A protein surface that mixes exposed hydrophobic side chains with charged ones poses a double problem: a partner has to cover the nonpolar groups without stranding the polar groups beside them. The site considered here, on the Stage 0 sporulation protein A homolog from Pseudobacteroides, was of this kind, and the partner was a helical minibinder of 69 residues. All structures and binding outcomes described here came from computation, and none from measurement.

Target sequence: MYSIILISNDNFGNSLKKELRKRKFKMFFSSKPKPGLDKAKTKRPDILIINYVFKGSFMLFDMIKEIRSDSTLKNSLVFILSENKDEFDKVLAIELGADEYMVKPVDINQILFKLKCLLRYKKNILH

Starting binder sequence: GMTPEERARAEAVRDEFLRAKAAGELKALGQKLKGQFKSHESQERMVENLRELLSAEDFRALRRALAMA

The predicted pose of the binder on its target:
Amino acid sequence: MYSIILISNDNFGNSLKKELRKRKFKMFFSSKPKPGLDKAKTKRPDILIINYVFKGSFMLFDMIKEIRSDSTLKNSLVFILSENKDEFDKVLAIELGADEYMVKPVDINQILFKLKCLLRYKKNILH
Amino acid sequence: GMTPEERARAEAVRDEFLRAKAAGELKALGQKLKGQFKSHESQERMVENLRELLSAEDFRALRRALAMA
């Protein structure tokens, strides 16, 4: 059973949380990035989903770097859901260590498909 | 718009960036500049001011240097 922390501050995140629980994921939640990362370091989720509206890109970039530098989170999957469609910022987020970056609006079924693909890839590497 | 003080600060950073780019030292510049910002908000404000003073290519290189720092 895979665990997910969802860091989210909108109604789409509430809908996504409900759908992920139906799919038997163990769910953790935070409405804010810093408390969310603190909780993630304790709960050690397999996946971090970040659906948060930042005031600019540098806070997101620093958050990704913090995850990748943390001994308990550096191997967790990092999935970004963002309003920011700037391709340069998307590429930077991936380069800094995000595993997926989707630009909203996005269908929940697309998110579930990408999660399943990333988890299958992670499982195959660990074998 | 920028105040005269904000413009002077942004022009100094632009000049420092151009020197660092010519010297191949953008990584060191990014680290130096990031250490000077007290908040992400002040970093975002400085970067936005520099958008007006740099070419699109140079602006992207500056943002990358800061992001990677």
């Amino acid at each position: 059973m895979y665990s997910i922390i969802l860091i989210s501050n909108d109604n789409f995140g509430n809908s996504l949380k409900k759908e992920l629980r139906k799919r038997k994921f163990k769910m953790f939640f935070s409405s804010k990035p810093k408390p969310g990362l603190d909780k993630a370091k304790t709960k050690r989720p397999d996946i971090l989903i970040i659906n948060y509206v930042f005031k600019g890109s540098f806070m997101l970039f620093d958050m990704i770097k913090e995850i990748r530098s943390d001994s308990t989170l550096k191997n967790s999957l990092v999935f970004i859901l963002s309003e920011n469609k700037d391709e340069f910022d998307k590429v930077l987020a991936i380069e800094l260590g995000a595993d997926e970056y989707m630009v909203k609006p996005v269908d929940i079924n697309q998110i579930l498909f990408k999660l399943k693909c990333l988890l299958r890839y992670k499982k195959n590497i660990l074998h | 718009g920028m105040t005269p003080e904000e413009r002077a600060r942004a022009e100094a950073v632009r000049d420092e960036f151009l020197r660092a780019k010519a010297a191949g030292e953008l990584k060191a510049l990014g680290q130096k500049l990031k250490g000077q910002f007290k908040s992400h908000e002040s970093q975002e404000r400085m970067v936005e001011n520099l958008r007006e003073l740099l070419s699109a290519e140079d602006f992207r290189a500056l943002r990358r240097a800061l992001a990677m720092a």

On the target, a loop containing Gly56 and Ser57 led into a helix bearing Phe58, Met59, Phe61, Asp62 and Lys65. Another helix presented Phe88, Asp89, Leu92, Glu95 and Leu96. The binder met them mainly with its third and fourth helices. Each variant carried one substitution in the binder and was compared with the parent sequence, the best design up to that point.

The substitution p.Lys34Asp gave a predicted loss in binding. Lys34, on the binder's second helix, had formed a salt bridge with target Asp62, although it also lay near the like charge of target Lys65. Aspartate made no lasting contact, suggesting that the bridge was worth more than relief from that repulsion.

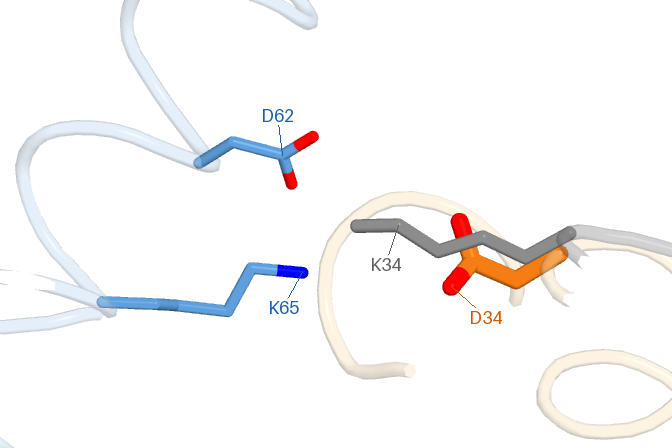
The p.Lys34Asp site with target Asp62 and Lys65, showing the old side chain in gray, the new one in orange and target residues in blue. These views use one predicted model apiece and draw its polar contacts as dashes; the text follows the consensus of the predictions, so the two can differ.

With p.Lys34Glu, the predicted loss was large, and the binder could not be placed reliably. The longer acid might have brought its charge closer to target Asp62, turning an attraction into a repulsion.

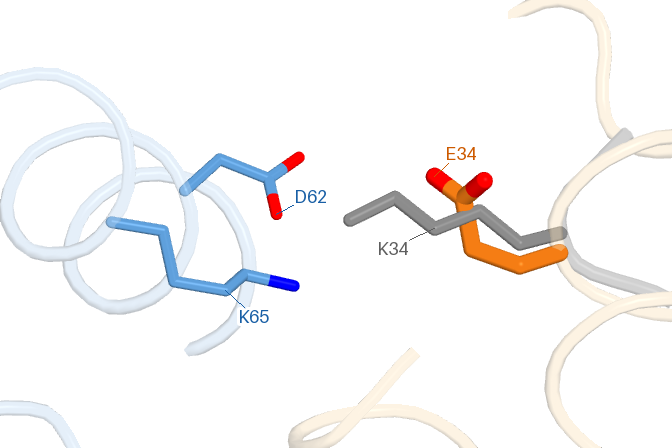
The p.Lys34Glu substitution with target Asp62 and Lys65.

On the fourth helix, p.Ala67Glu produced a large predicted loss. Binder Ala67 had rested against target Phe61 while its backbone hydrogen-bonded to target Lys65. The variant had no dependable binding mode, perhaps because a space suited to a methyl group could not hold a larger, charged side chain.

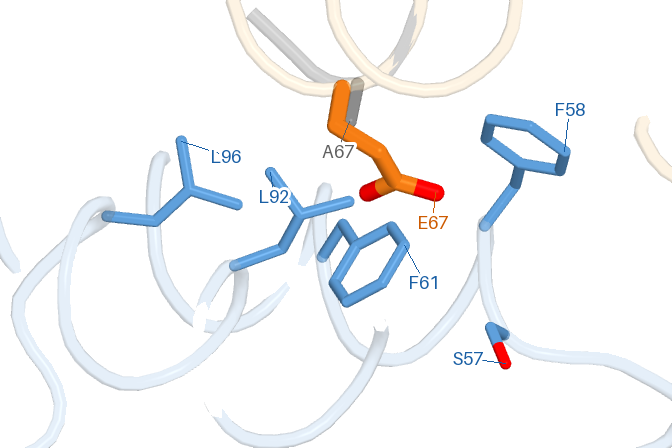
The p.Ala67Glu variant laid onto the earlier design's pose, with target Ser57, Phe58, Phe61, Leu92 and Leu96.

A large predicted loss followed p.Leu66Lys. Leu66, also on the binder's fourth helix, had helped to cover the ring of target Phe58. With lysine the arrangement of the complex became uncertain, plausibly because a flexible, charged chain was a poor replacement for a compact hydrophobic one.

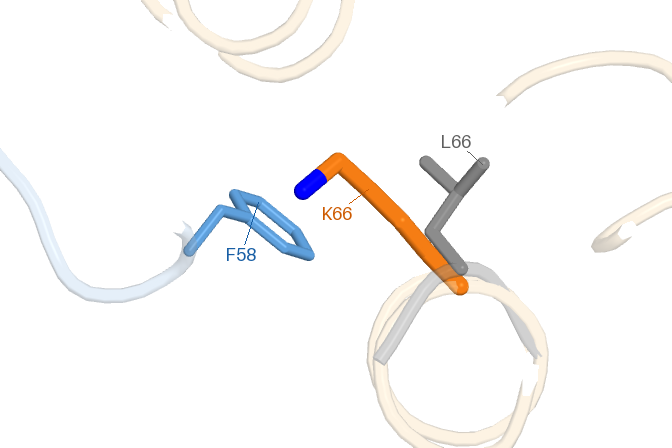
The p.Leu66Lys variant laid onto the earlier design's pose, with target Phe58.

The variant p.Glu44Trp showed a large predicted loss. From the binder's third helix, Glu44 had lain against target Gly56 and Phe58 and hydrogen-bonded to the backbone of Ser57 and Phe58. An indole cannot accept hydrogen bonds as a carboxylate does, which may explain why no convincing complex emerged.

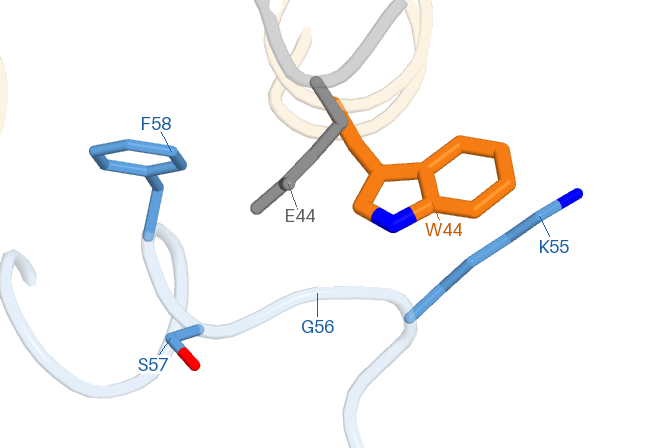
The p.Glu44Trp substitution with target Lys55, Gly56, Ser57 and Phe58.

For p.Glu44Val, too, the predicted loss was large and the binding mode unresolved. Valine is small and cannot hydrogen-bond through its side chain, so excess bulk seemed an insufficient explanation for this position's sensitivity.

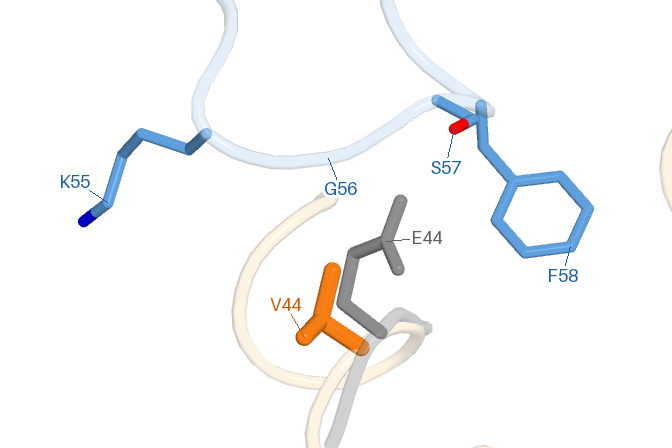
The p.Glu44Val substitution with target Lys55, Gly56, Ser57 and Phe58.

Introducing p.His40Glu led to a large predicted loss. His40, on the binder's third helix, had contacted target Phe58, Met59 and Asp62 and hydrogen-bonded to the last of these. Glutamate left the binder's placement in doubt, probably because it removed the ring and set one acid against another.

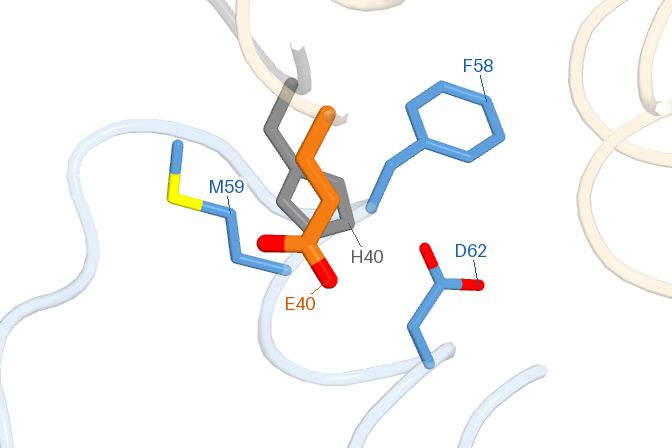
The p.His40Glu substitution with target Phe58, Met59 and Asp62.

The outcome of p.Leu66Tyr was a large predicted loss, with no reliable model of the complex. Although tyrosine could in principle have stacked on target Phe58, the position appeared to favor the shape and wholly nonpolar character of leucine.

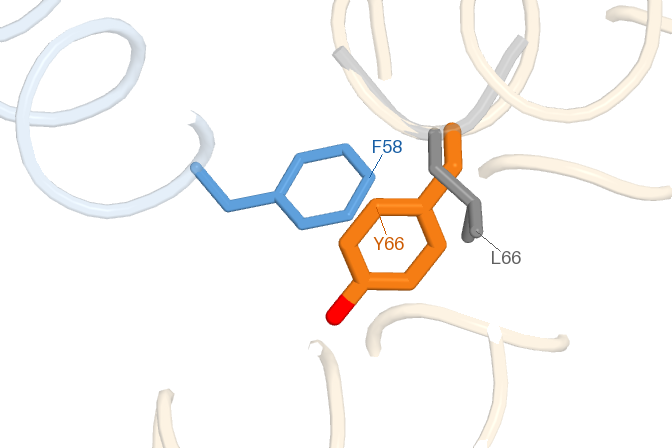
The p.Leu66Tyr substitution with target Phe58.

The substitution p.Glu44Tyr brought a predicted loss. A phenolic hydroxyl can accept a hydrogen bond, but it was probably ill placed to reproduce the glutamate's hold on the target backbone. The bound geometry was uncertain, so contacts could not explain why this cost less than tryptophan or valine.

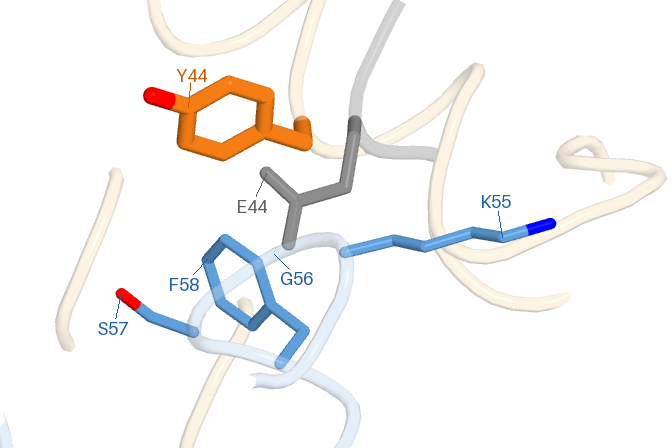
The p.Glu44Tyr substitution with target Lys55, Gly56, Ser57 and Phe58.

A large predicted loss accompanied p.Ala67Gln, which again left the binder without a settled position. Since glutamine is neutral, charge alone could not account for the losses here. The likelier common cause was too much polar bulk beside target Phe61.

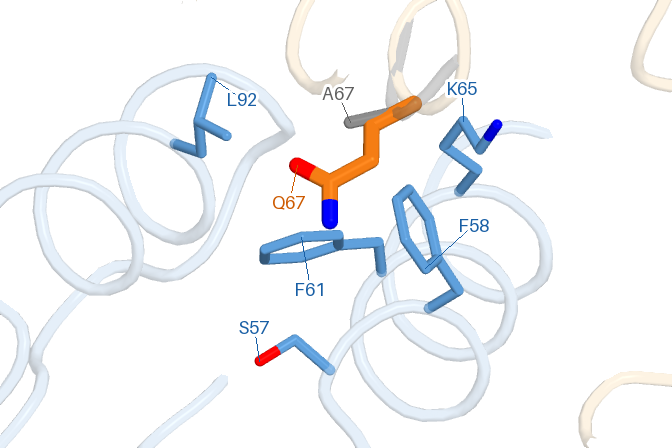
The p.Ala67Gln variant laid onto the earlier design's pose, with target Ser57, Phe58, Phe61, Lys65 and Leu92.

With p.His40Leu there was a predicted loss, and no trustworthy binding mode. Leucine could have offered nonpolar surface to target Phe58 and Met59, but no hydrogen bond to Asp62. That it cost less than glutamate was consistent with its lack of a repelling charge.

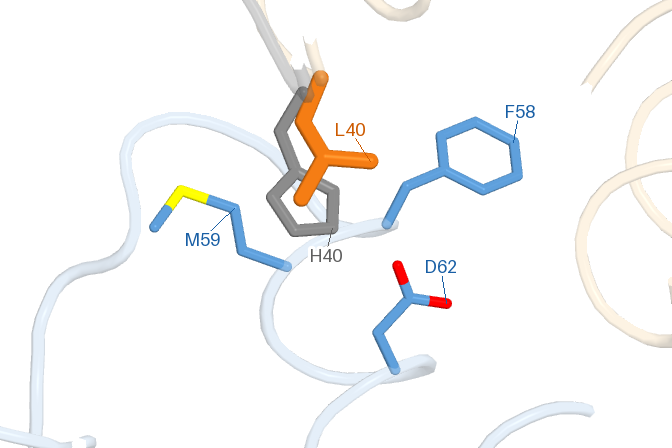
The p.His40Leu substitution with target Phe58, Met59 and Asp62.

The variant p.Arg60Phe yielded a predicted gain. Arg60, on the binder's fourth helix, had leaned on target Phe88 without forming a salt bridge. Phenylalanine kept that contact and also reached target Leu92, apparently matching this hydrophobic patch better. The variant became the parent sequence.

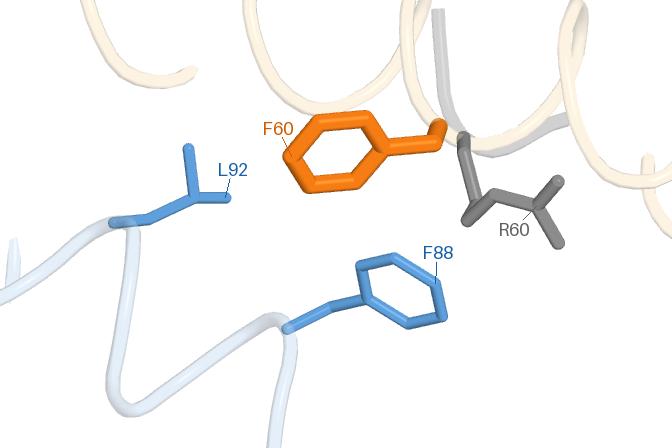
The p.Arg60Phe substitution with target Phe88 and Leu92.

Adding p.His40Tyr gave a predicted gain. In the parent sequence, histidine had touched target Phe58 and Met59 and hydrogen-bonded to Asp62. Tyrosine preserved all of this and packed against Asp62 as well, while binder Arg63 came into contact with target Phe58. A larger ring that still carried a donor seemed to suit this mixed surface, and the substitution was carried forward.

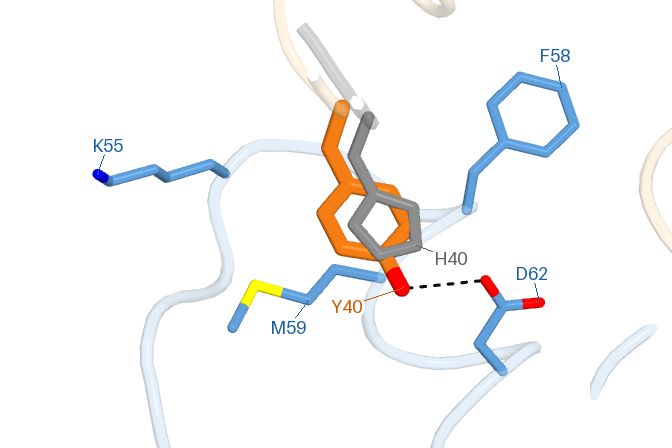
The p.His40Tyr substitution with target Lys55, Phe58, Met59 and Asp62.

A predicted loss resulted from p.Glu44Asp. Aspartate retained the contact with target Gly56 and the hydrogen bond to the Ser57 backbone, but no longer reached Phe58, from which binder Arg63 also withdrew. The extra methylene of glutamate apparently let one side chain serve both the loop and the ring.

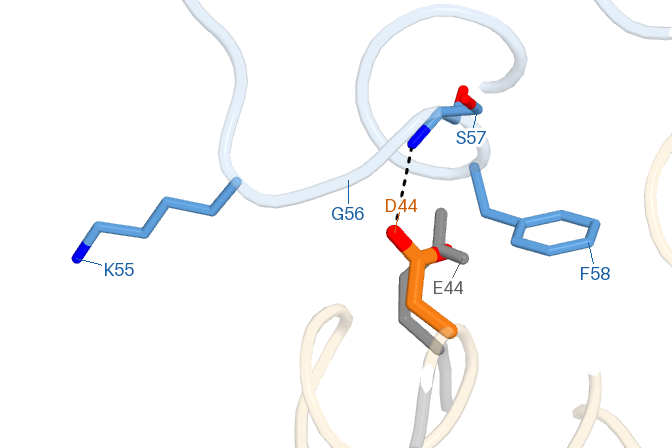
The p.Glu44Asp substitution with target Lys55, Gly56, Ser57 and Phe58.

For p.Arg63Gly the predicted loss was large. Arg63, on the binder's fourth helix, had lain against target Phe58 and paired with Asp89. Glycine only grazed target Phe58 and Leu92 and could form no salt bridge. Its flexibility may also have weakened the helix.

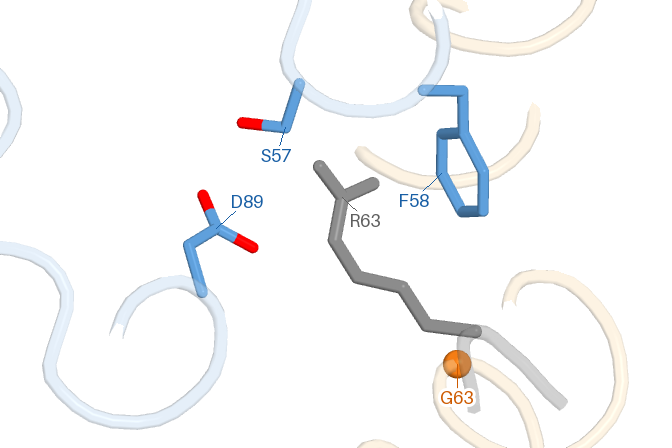
The p.Arg63Gly substitution with target Ser57, Phe58 and Asp89.

The substitution p.Tyr40Asp caused a large predicted loss. Aspartate still touched target Met59, but gave up the contact with Phe58 and the hydrogen bond to Asp62, whose negative charge it now faced. A new salt bridge between binder Arg63 and target Asp86 evidently did not compensate.

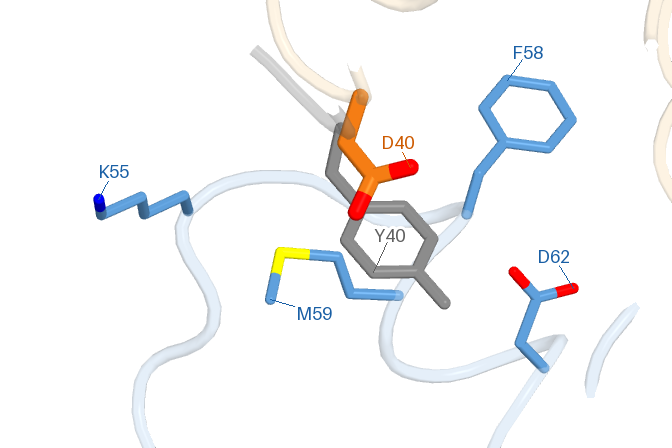
The p.Tyr40Asp substitution with target Lys55, Phe58, Met59 and Asp62.

From p.Arg63Lys came a large predicted gain. Lysine maintained the arginine's contact with target Phe58 and its salt bridge to Asp89, and added packing against Leu92 and a hydrogen bond to Ser57. The slimmer chain and compact ammonium group probably fitted better among these residues. This variant became the parent sequence.

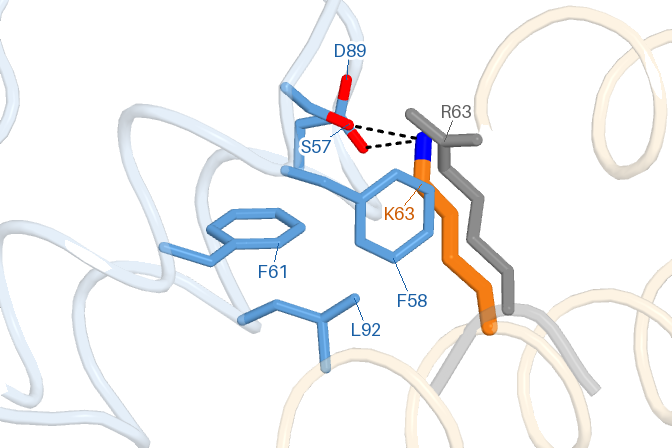
The p.Arg63Lys substitution with target Ser57, Phe58, Phe61, Asp89 and Leu92.

The variant p.Glu44Leu showed a large predicted loss. Leucine merely brushed target Phe58, and the contact with Gly56 and the hydrogen bonds to the Ser57 and Phe58 backbone disappeared. Binder Lys63 lost its bond to target Ser57 while gaining a salt bridge to Asp86, and binder Ala67 now touched Phe58. These shifts suggested that the glutamate had helped to position the rest of the interface.

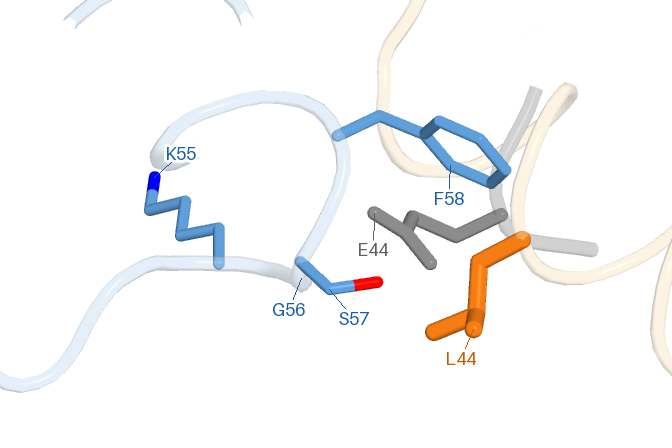
The p.Glu44Leu substitution with target Lys55, Gly56, Ser57 and Phe58.

With p.Lys63Asn, the predicted loss was large and no credible complex was obtained. Asparagine can hydrogen-bond, but presumably lacked the length to lie along target Phe58 and Leu92, as well as the charge to pair with Asp89.

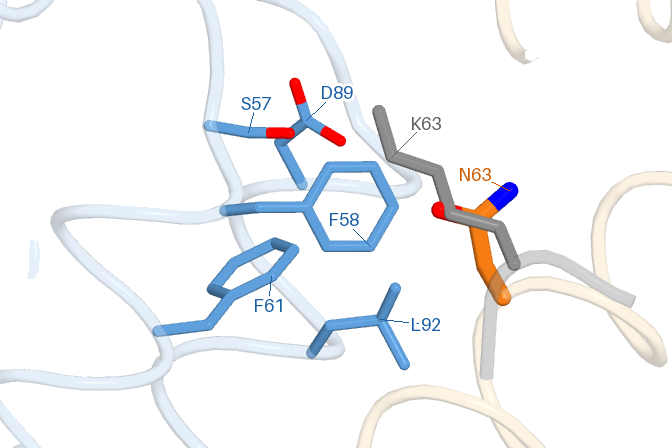
The p.Lys63Asn variant laid onto the earlier design's pose, with target Ser57, Phe58, Phe61, Asp89 and Leu92.

The best design combined p.Arg60Phe, p.His40Tyr and p.Arg63Lys, for a large predicted gain over the starting binder. Its interface was modelled with confidence and also included binder Arg51 paired with target Asp86 and binder Phe59 against target Phe88.

Final binder sequence: GMTPEERARAEAVRDEFLRAKAAGELKALGQKLKGQFKSYESQERMVENLRELLSAEDFFALKRALAMA

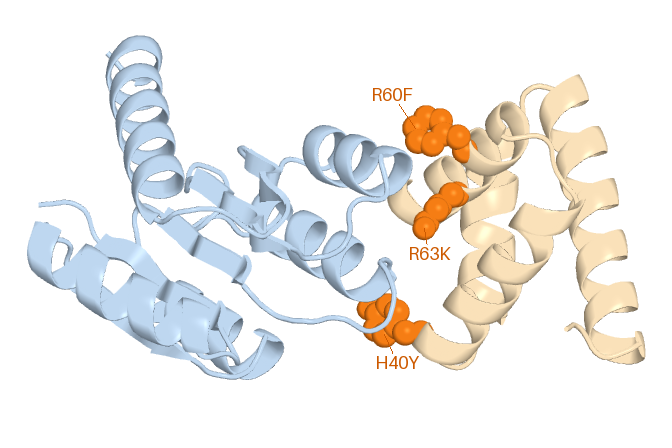
The whole final complex, with the target in pale blue, the binder in pale orange and the side chains that differ from the start as orange spheres.

The predictions favored a binder that surrounded target Phe58 while satisfying the polar groups around it. Binder Tyr40, Gln43, Glu44, Val47, Lys63 and Leu66 all met that ring. Position 40 did best with an aromatic donor for target Asp62, position 44 with a carboxylate long enough to bond to the target backbone while touching Phe58, and position 63 with a slender cation linking target Ser57 and Asp89. Compact nonpolar side chains were preferred at binder positions 66 and 67, phenylalanine at 60 over target Phe88 and Leu92, and lysine at 34 opposite target Asp62. Binder Arg64, Met68 and Ala69 contacted target Glu95, Leu96 and Lys65, respectively, but were never varied.

The changes to avoid, by the same predictions, were acids at binder positions 34 and 40, a purely aliphatic side chain at 40, shorter or uncharged residues at 44 and 63, and larger polar ones at 66 and 67. Added hydrophobicity was favored where it met a nonpolar patch and sacrificed no hydrogen bond or salt bridge.